The target is a PTS EIIB type-2 domain-containing protein from Lactobacillaceae, and the sequence shown may be one domain of it.

Target sequence: MSRKLHLLAVCGSGTVSSTMVAEKASDYINTLGFSVDAEESNPAQAIEKIASGNYDLVVYTSPIPGTFDVPVVNAVGLLTGIGEEEVYEKIRKALNGID

The binder is a nanobody of 123 residues, numbered sequentially rather than by an antibody scheme.

Starting sequence: EVQLVESGGGLVQAGGSLRLFCAASGFVSGEIINSWLRQAPGKRREWVALIYEDGTTDYADSVKDRFTISRDNAKNTVSLQMNSLKPEDTAIYFCARIVLRLIGGKPTRVTYWGQGTQVTVSS

In silico complex, binder last:
């Protein structure tokens, strides 16, 4: 039984970068058998969103200060195209044990 | 098209400093992210530092607080200041310009690479 995961994609500037990261992460999560509701954010907004939202995963390319109960994964590799496989493995591990 | 040329590489003693430069020529439109990557002997290429279009920077954990990426838009250059160098920083360093666009609503990436410059840190 799959459920809808709530993903937050946090990138520094520009809407294309956050869209790319959100799409690549969502596509991979779909291959794991989940549906995904993805939101995009900049780092300034991310702290409040994580505190008030119920996200299952946060992926980022720009550092988010603080510690969080939700898994956070550095997704720079999805943006650069270098080291994508390592990012996907971290996502898989972060979602391990959900449903 | 964009062409990138790195300079400033060389041999340096551990604990020393080096400044790399990346000169860009040509024009391309899109959301631009300038970056440095490196490839050490026997290792895969890894990102080192990014500077986003808005000037925000990000660094790999292994170089944080020792390396600084900066940009001079007037000269169309990007630089990497490397301080407190260690033998494990030995690598070929590449500058790259990542150009992002939405084409038909789909995010696309085209990356332009320099030739690379060797940095060797001796003990």
């Amino acid at each position: 039984m799959s459920r809808k995961l709530h993903l937050l994609a946090v990138c520094g500037s520009g809407t294309v970068s956050s869209t790319m990261v959100a799409e690549k992460a969502s596509d991979y999560i779909n291959t794991l058998g989940f549906s995904v509701d993805a939101e995009e954010s900049n780092p300034a907004q991310a702290i409040e969103k994580i505190a008030s939202g119920n996200y299952d995963l946060v992926v980022y390319t720009s550092p988010i200060p603080g510690t969080f109960d939700v898994p956070v994964v550095n997704a720079v590799g999805l943006l650069t195209g270098i080291g994508e496989e390592e990012v996907y493995e971290k996502i898989r591990k972060a979602l391990n044990g959900i449903d | 098209e964009v062409q990138l040329v790195e300079s400033g590489g060389g041999l340096v003693q551990a604990g020393g400093s080096l400044r790399l430069f990346c000169a860009a020529s040509g024009f391309v439109s899109g959301e631009i992210i300038n970056s440095w990557l490196r490839q050490a002997p026997g290792k895969r290429r890894e990102w080192v530092a990014l500077i986003y279009e808005d000037g925000t920077t990000d660094y790999a954990d292994s170089v944080k607080d020792r390396f600084t990426i900066s940009r001079d838009n007037a000269k169309n250059t990007v630089s990497l200041q490397m301080n407190s160098l260690k033998p494990e920083d030995t690598a070929i360093y590449f500058c790259a310009r990542i150009v992002l666009r939405l084409i038909g609503g789909k995010p696309t990436r085209v990356t332009y690479w320099g030739q690379g410059t060797q940095v060797t840190v001796s003990s």

The site on the target takes in the G12 to G14 loop, the helix running from T15 to K24, the T61 to P63 loop, and a largely nonpolar stretch around V76, L79, T80 and I82. Every structure and every effect on binding described here comes from computation, not experiment. Each design is made from and compared with the reference, meaning the best design so far, which at first is the starting nanobody.

The first design makes two mutations in CDR2, Y to F at position 52 and E to T at position 53, and its predicted grip is no tighter or looser than before. Without the hydroxyl, residue 52 trades its hydrogen bonds to target T61 for packing against G12, S13 and T61, and keeps L79. Residue 53 only grazes target S13 in either form. The gains and losses may cancel.

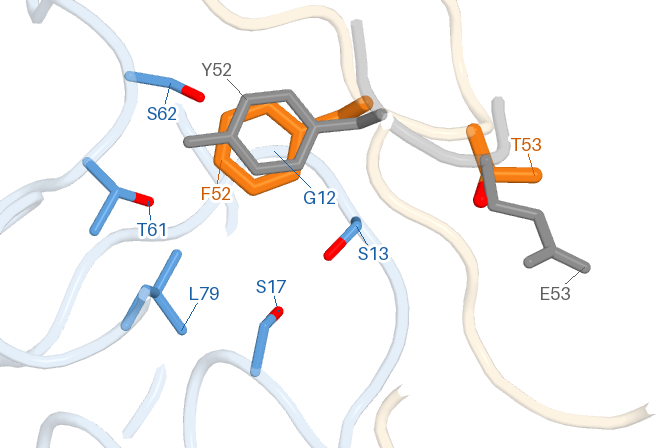
Y to F at position 52 and E to T at position 53 near target G12, S13, T61 and L79, with old side chains gray, new ones orange and target residues blue. Here and below, any dashes link polar atoms that lie close in one sampled model; a bond that most other predictions lack is treated as absent in the text.

Predicted binding is impaired by P to L at position 107, in CDR3. Leucine lies against target T19, M20 and E23 just as proline does. Elsewhere some contacts form, while binder K106 loses its salt bridge to target E23 and binder R109 its hydrogen bond to the target L79 backbone. Proline's rigid ring may help hold the loop in shape.

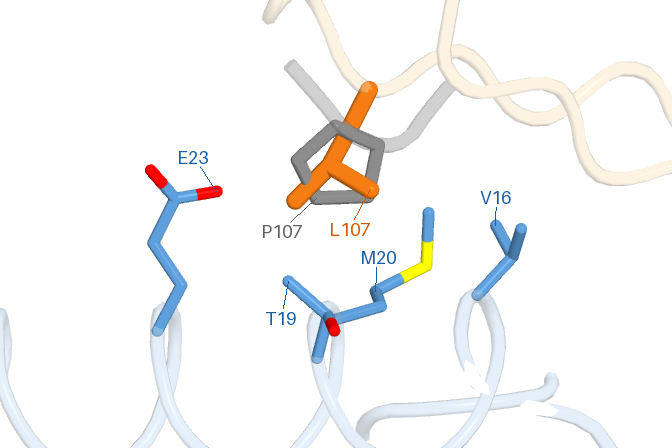
P to L at position 107, beside target T19, M20 and E23.

With L to V at position 102 and P to M at position 107, the binder is expected to grip the target less well. The shorter valine nearly loses touch with target V16, while methionine reaches V16, keeps T19 and M20, and leaves E23. Losing proline is again a plausible cause, but this design cannot separate the two mutations.

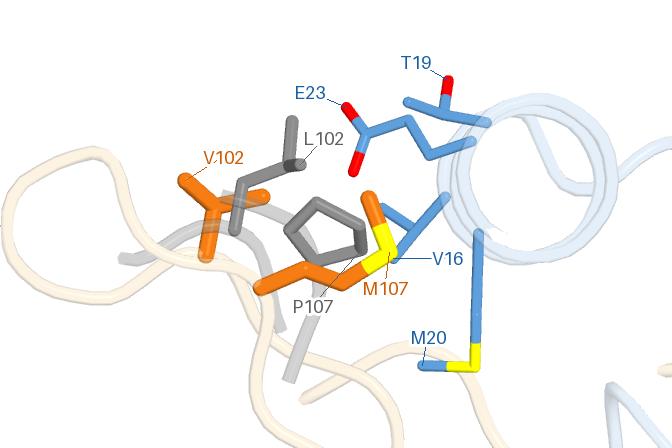
L to V at position 102 and P to M at position 107, with target V16, T19, M20 and E23.

Introduced into CDR1, E to R at position 31 is a predicted setback for binding. Glutamate rests against target G14 and hydrogen bonds to S17 and the V16 backbone, whereas arginine merely leans on V16. The start of a helix exposes backbone amides and generally welcomes negative charge, which probably explains the preference.

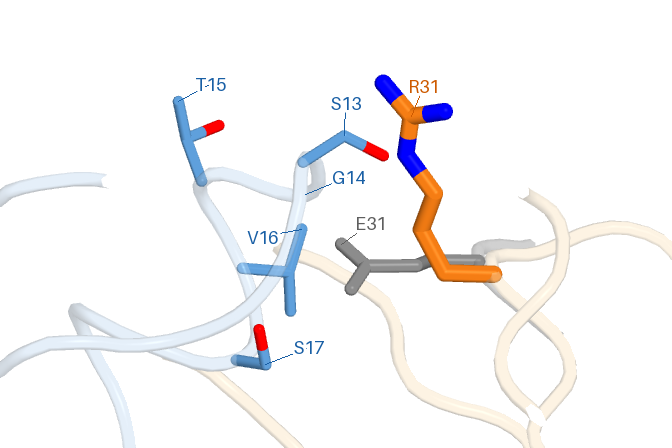
E to R at position 31, with target G14, V16 and S17.

After D to T at position 54, affinity will probably stay put. This CDR2 residue keeps its contact with target S13 and adds a hydrogen bond to the G12 backbone, apparently too little to matter. The starting nanobody remains the reference.

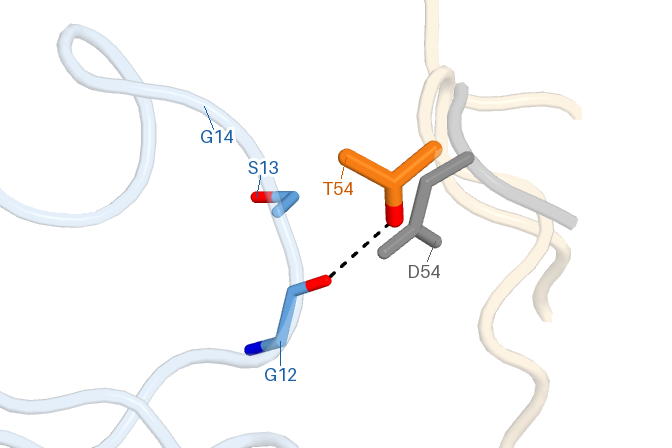
D to T at position 54, beside target G12, S13 and G14.

The design with L to F at position 100 has a tighter predicted grip than before. Leucine in this CDR3 position covers target V16, S17 and M20, and phenylalanine keeps all three while reaching L79. The larger ring seems to bridge two nonpolar parts of the site. Binder E31 also gains a hydrogen bond to the target T15 backbone. This design becomes the reference.

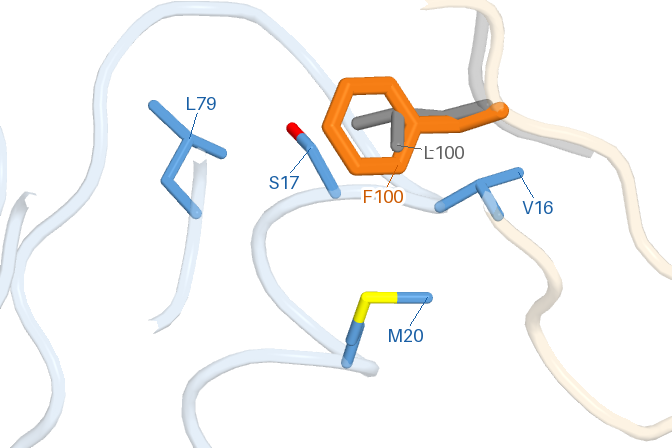
L to F at position 100, with target V16, S17, M20 and L79.

Computed binding is unchanged by R to M at position 101. Both side chains only brush target V16, so removing the charge has little at the interface to act on.

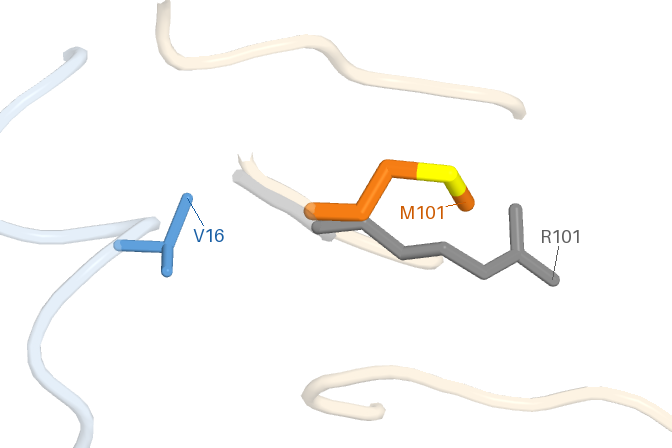
R to M at position 101, near target V16.

With R to L at position 109, the binder is predicted to grip the target far worse. In the reference, this CDR3 arginine lies across target M20 and T80, hydrogen bonds to the L78 backbone and forms a salt bridge with E84, despite the like charge of K24 nearby. The mutant cannot be placed reliably on the target, so its contacts are unknown. Leucine lacks both the reach and the polar tip, a likely reason for the loss.

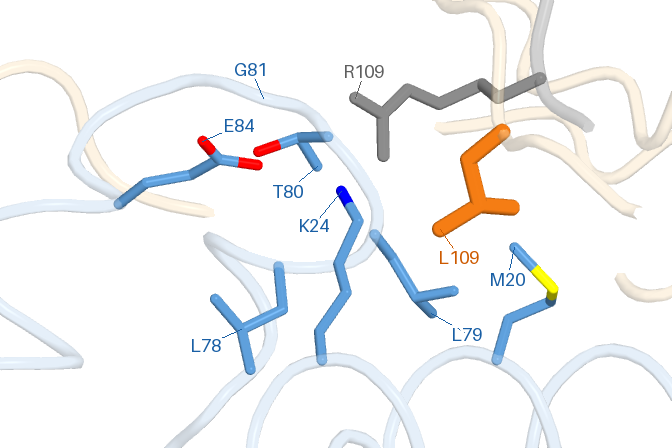
R to L at position 109, with target M20, K24, L78, T80 and E84.

In CDR2, D to N at position 58 is a predicted improvement for binding. Asparagine stays against target P63 and adds a hydrogen bond to the T61 backbone. Its amide can donate to a carbonyl, as a charged aspartate cannot, and this may outweigh two hydrogen bonds lost elsewhere. N58 joins F100 in the reference.

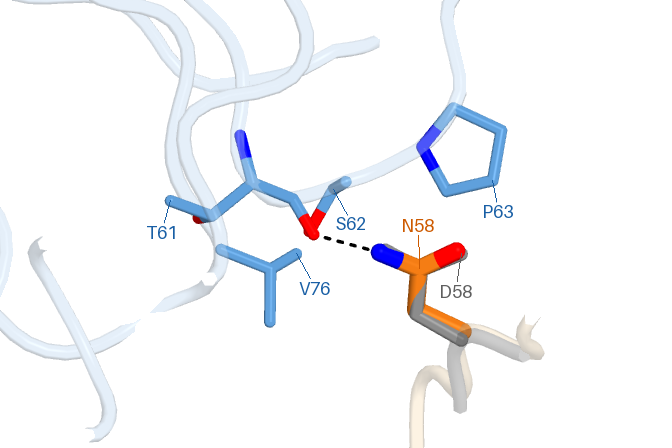
D to N at position 58, with target T61, S62, P63 and V76.

Affinity is expected to hold steady after T to G at position 56. Neither residue makes lasting contact with the target, and CDR2 appears to tolerate the added flexibility.

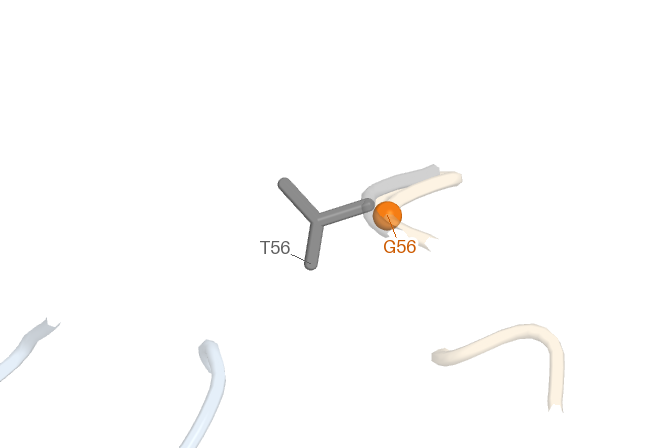
T to G at position 56, with no target residue close enough to draw.

Pairing N to D at position 34 with I to L at position 98 tightens the modelled grip. Residue 34, in CDR1, has no persistent target contact before or after, and residue 98, in CDR3, meets target T80 either way. The contacts do not explain the gain, and neither mutation can be credited alone. Both enter the reference.

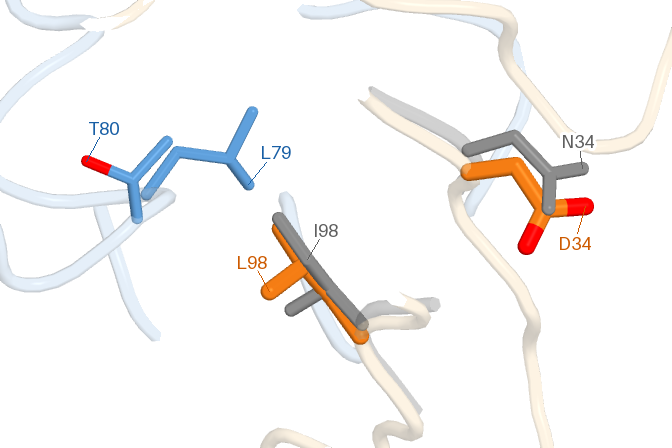
N to D at position 34 and I to L at position 98, with target L79 and T80.

In predicted binding, the design with R to H at position 109 is impaired. Histidine still touches target M20, but gives up T80 and the hydrogen bonds to the L78 and L79 backbone. Any relief from repulsion by target K24 seems too small to repay the loss of arginine's long reach.

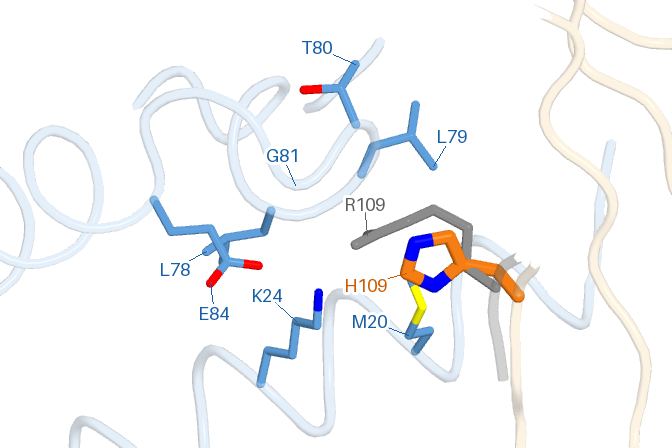
R to H at position 109, with target M20, K24, L78, L79 and T80.

With L to T at position 98, the modelled binder holds the target less well. Leucine sits against target T80, whereas threonine leaves it and only skims L79. A smaller, more polar side chain probably fills this space less well than leucine or isoleucine.

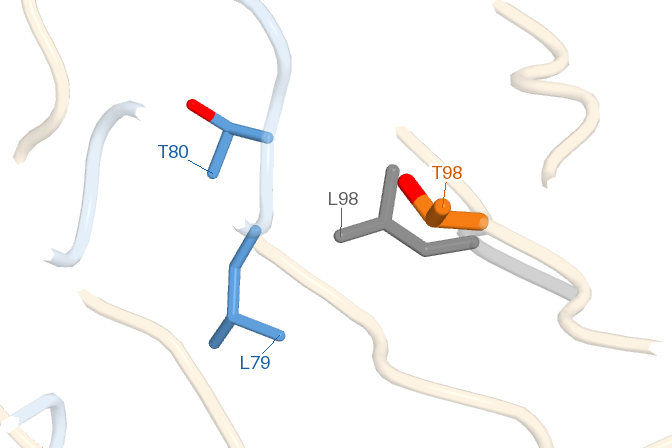
L to T at position 98, beside target L79 and T80.

The reversion of F to L at position 100 is a setback for computed binding. Residue 100 keeps target V16, S17 and M20 but loses L79, and a new contact from binder L98 to that residue does not restore the result. This supports the value of the ring in a second sequence background.

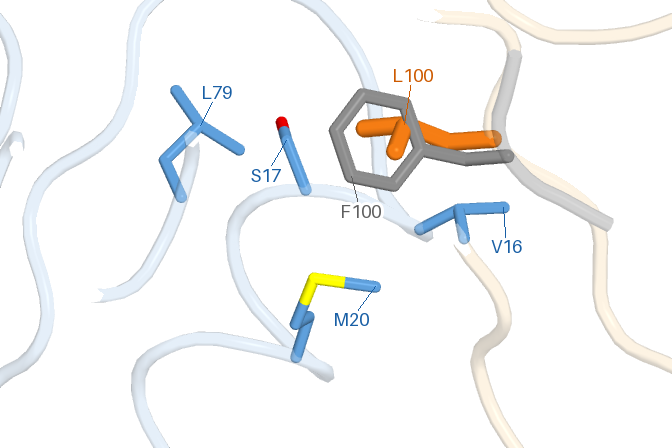
F to L at position 100, with target V16, S17, M20 and L79.

Following N to Q at position 58, affinity will probably stay where it is. Glutamine keeps the contact with target P63 and the hydrogen bond to the T61 backbone, and also reaches V76. The shared amide appears to matter more than length. The reference keeps N58.

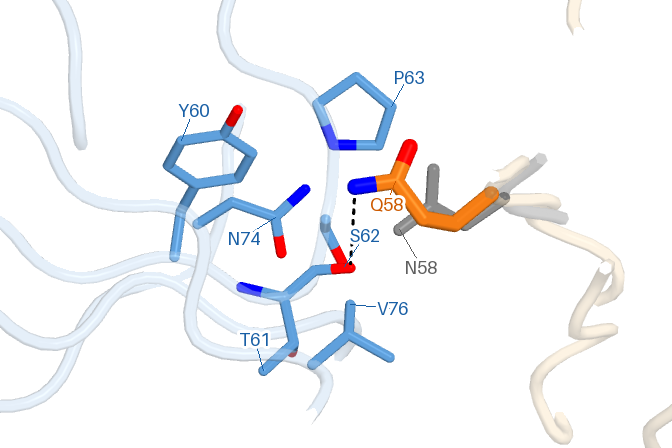
N to Q at position 58, with target T61, P63 and V76.

The design combining F to A at position 100 with R to L at position 101 has a looser predicted grip. Alanine still meets target V16 and S17 but falls short of M20 and L79, while residue 101 stays at the fringe of V16. Given the single mutations at these positions, the missing ring is the likelier cause, though it is not isolated here.

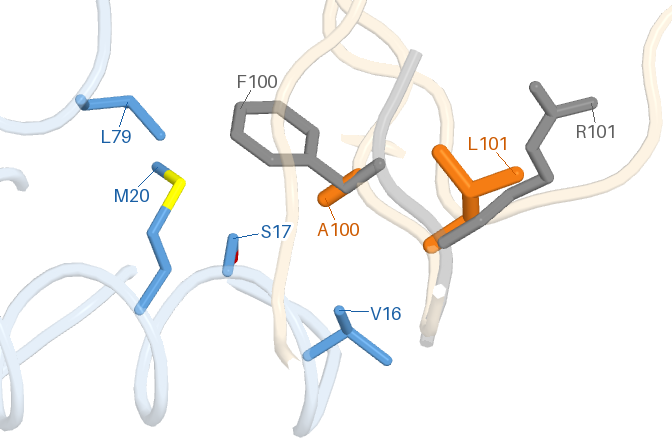
F to A at position 100 and R to L at position 101, with target V16, S17, M20 and L79.

Modelled binding is unchanged by Y to D at position 52 together with V to I at position 99. Aspartate gives up tyrosine's hydrogen bond to the target T61 backbone and its packing on L79, and makes only glancing contact with G12, S13 and S62. Residue 99 has no stable target contact in either form. The contacts do not explain why these losses are tolerated.

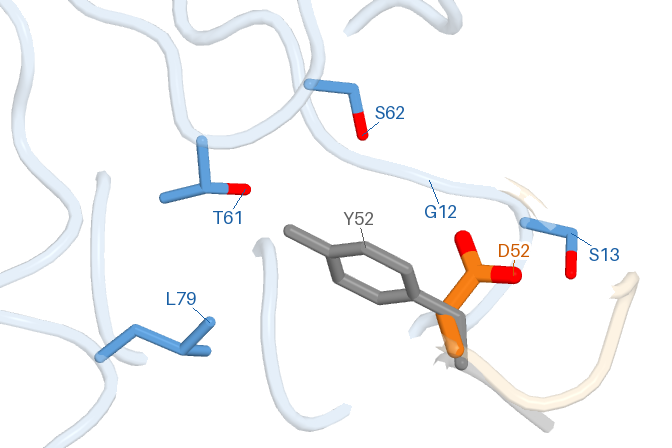
Y to D at position 52, with target G12, S13, T61, S62 and L79.

With K to R at position 106, the binder is predicted to grip the target about the same. The lysine pairs with target E23 in the starting nanobody, but in this background neither it nor arginine holds a consistent contact.

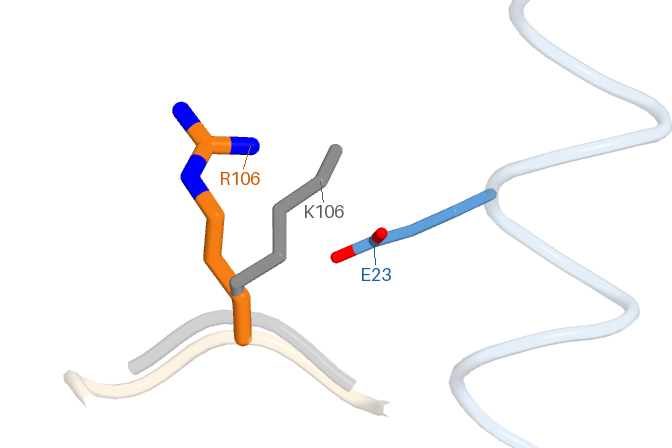
K to R at position 106, near target E23.

On its own, L to V at position 102 is a neutral change for predicted binding. Both side chains rest on target V16. This points to position 107 as the source of the earlier paired loss, although the reference has changed since then.

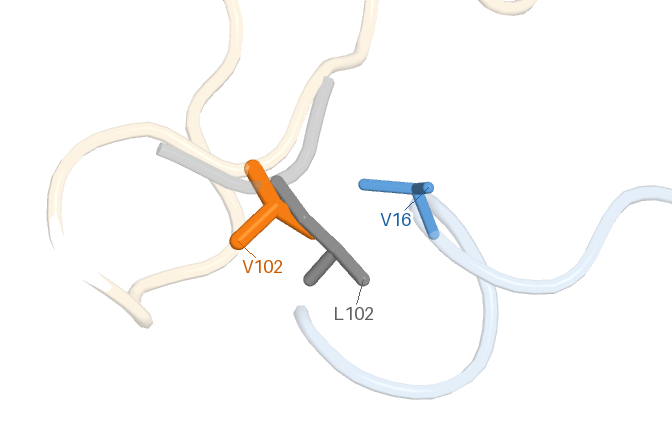
L to V at position 102, beside target V16.

The best design overall carries N to D at position 34, D to N at position 58, I to L at position 98 and L to F at position 100. Its predicted binding is far better than that of the starting nanobody, and its interface is modelled with confidence.

Final sequence: EVQLVESGGGLVQAGGSLRLFCAASGFVSGEIIDSWLRQAPGKRREWVALIYEDGTTNYADSVKDRFTISRDNAKNTVSLQMNSLKPEDTAIYFCARLVFRLIGGKPTRVTYWGQGTQVTVSS

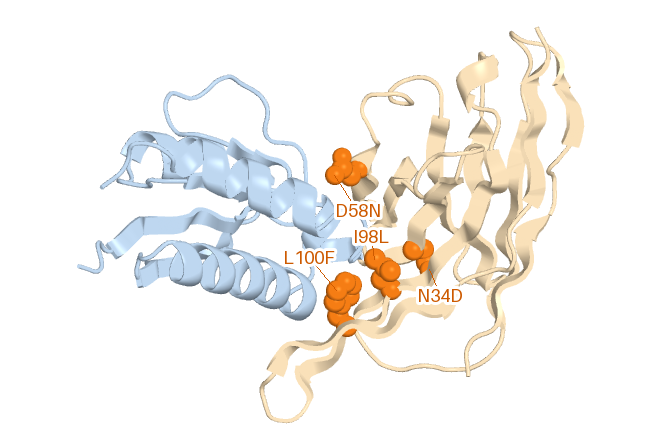
The final complex, with the target pale blue, the binder pale orange and the side chains that differ from the start as orange spheres.

The predictions favor a binder whose CDR3 covers the nonpolar surface around target V16, M20, L79 and T80. That means phenylalanine at binder position 100, proline at 107, leucine at 98 (whose gain over isoleucine is seen only alongside D34), and arginine at 109 to reach the backbone of target L78 and L79. Around this core they favor glutamate at 31, facing the start of the target helix, and an amide at 58 for the target T61 backbone. Binder L37 and W113 cover target I82, and binder W47 and L50 cover target V76, but these positions are untested. Binder positions 52, 53, 54, 56, 99, 101, 102 and 106 each accept at least one substitution with little predicted effect. The changes to avoid are a positive charge at 31, a return to aspartate at 58, a small polar residue at 98, a smaller side chain at 100, loss of proline at 107 and, above all, replacement of arginine at 109.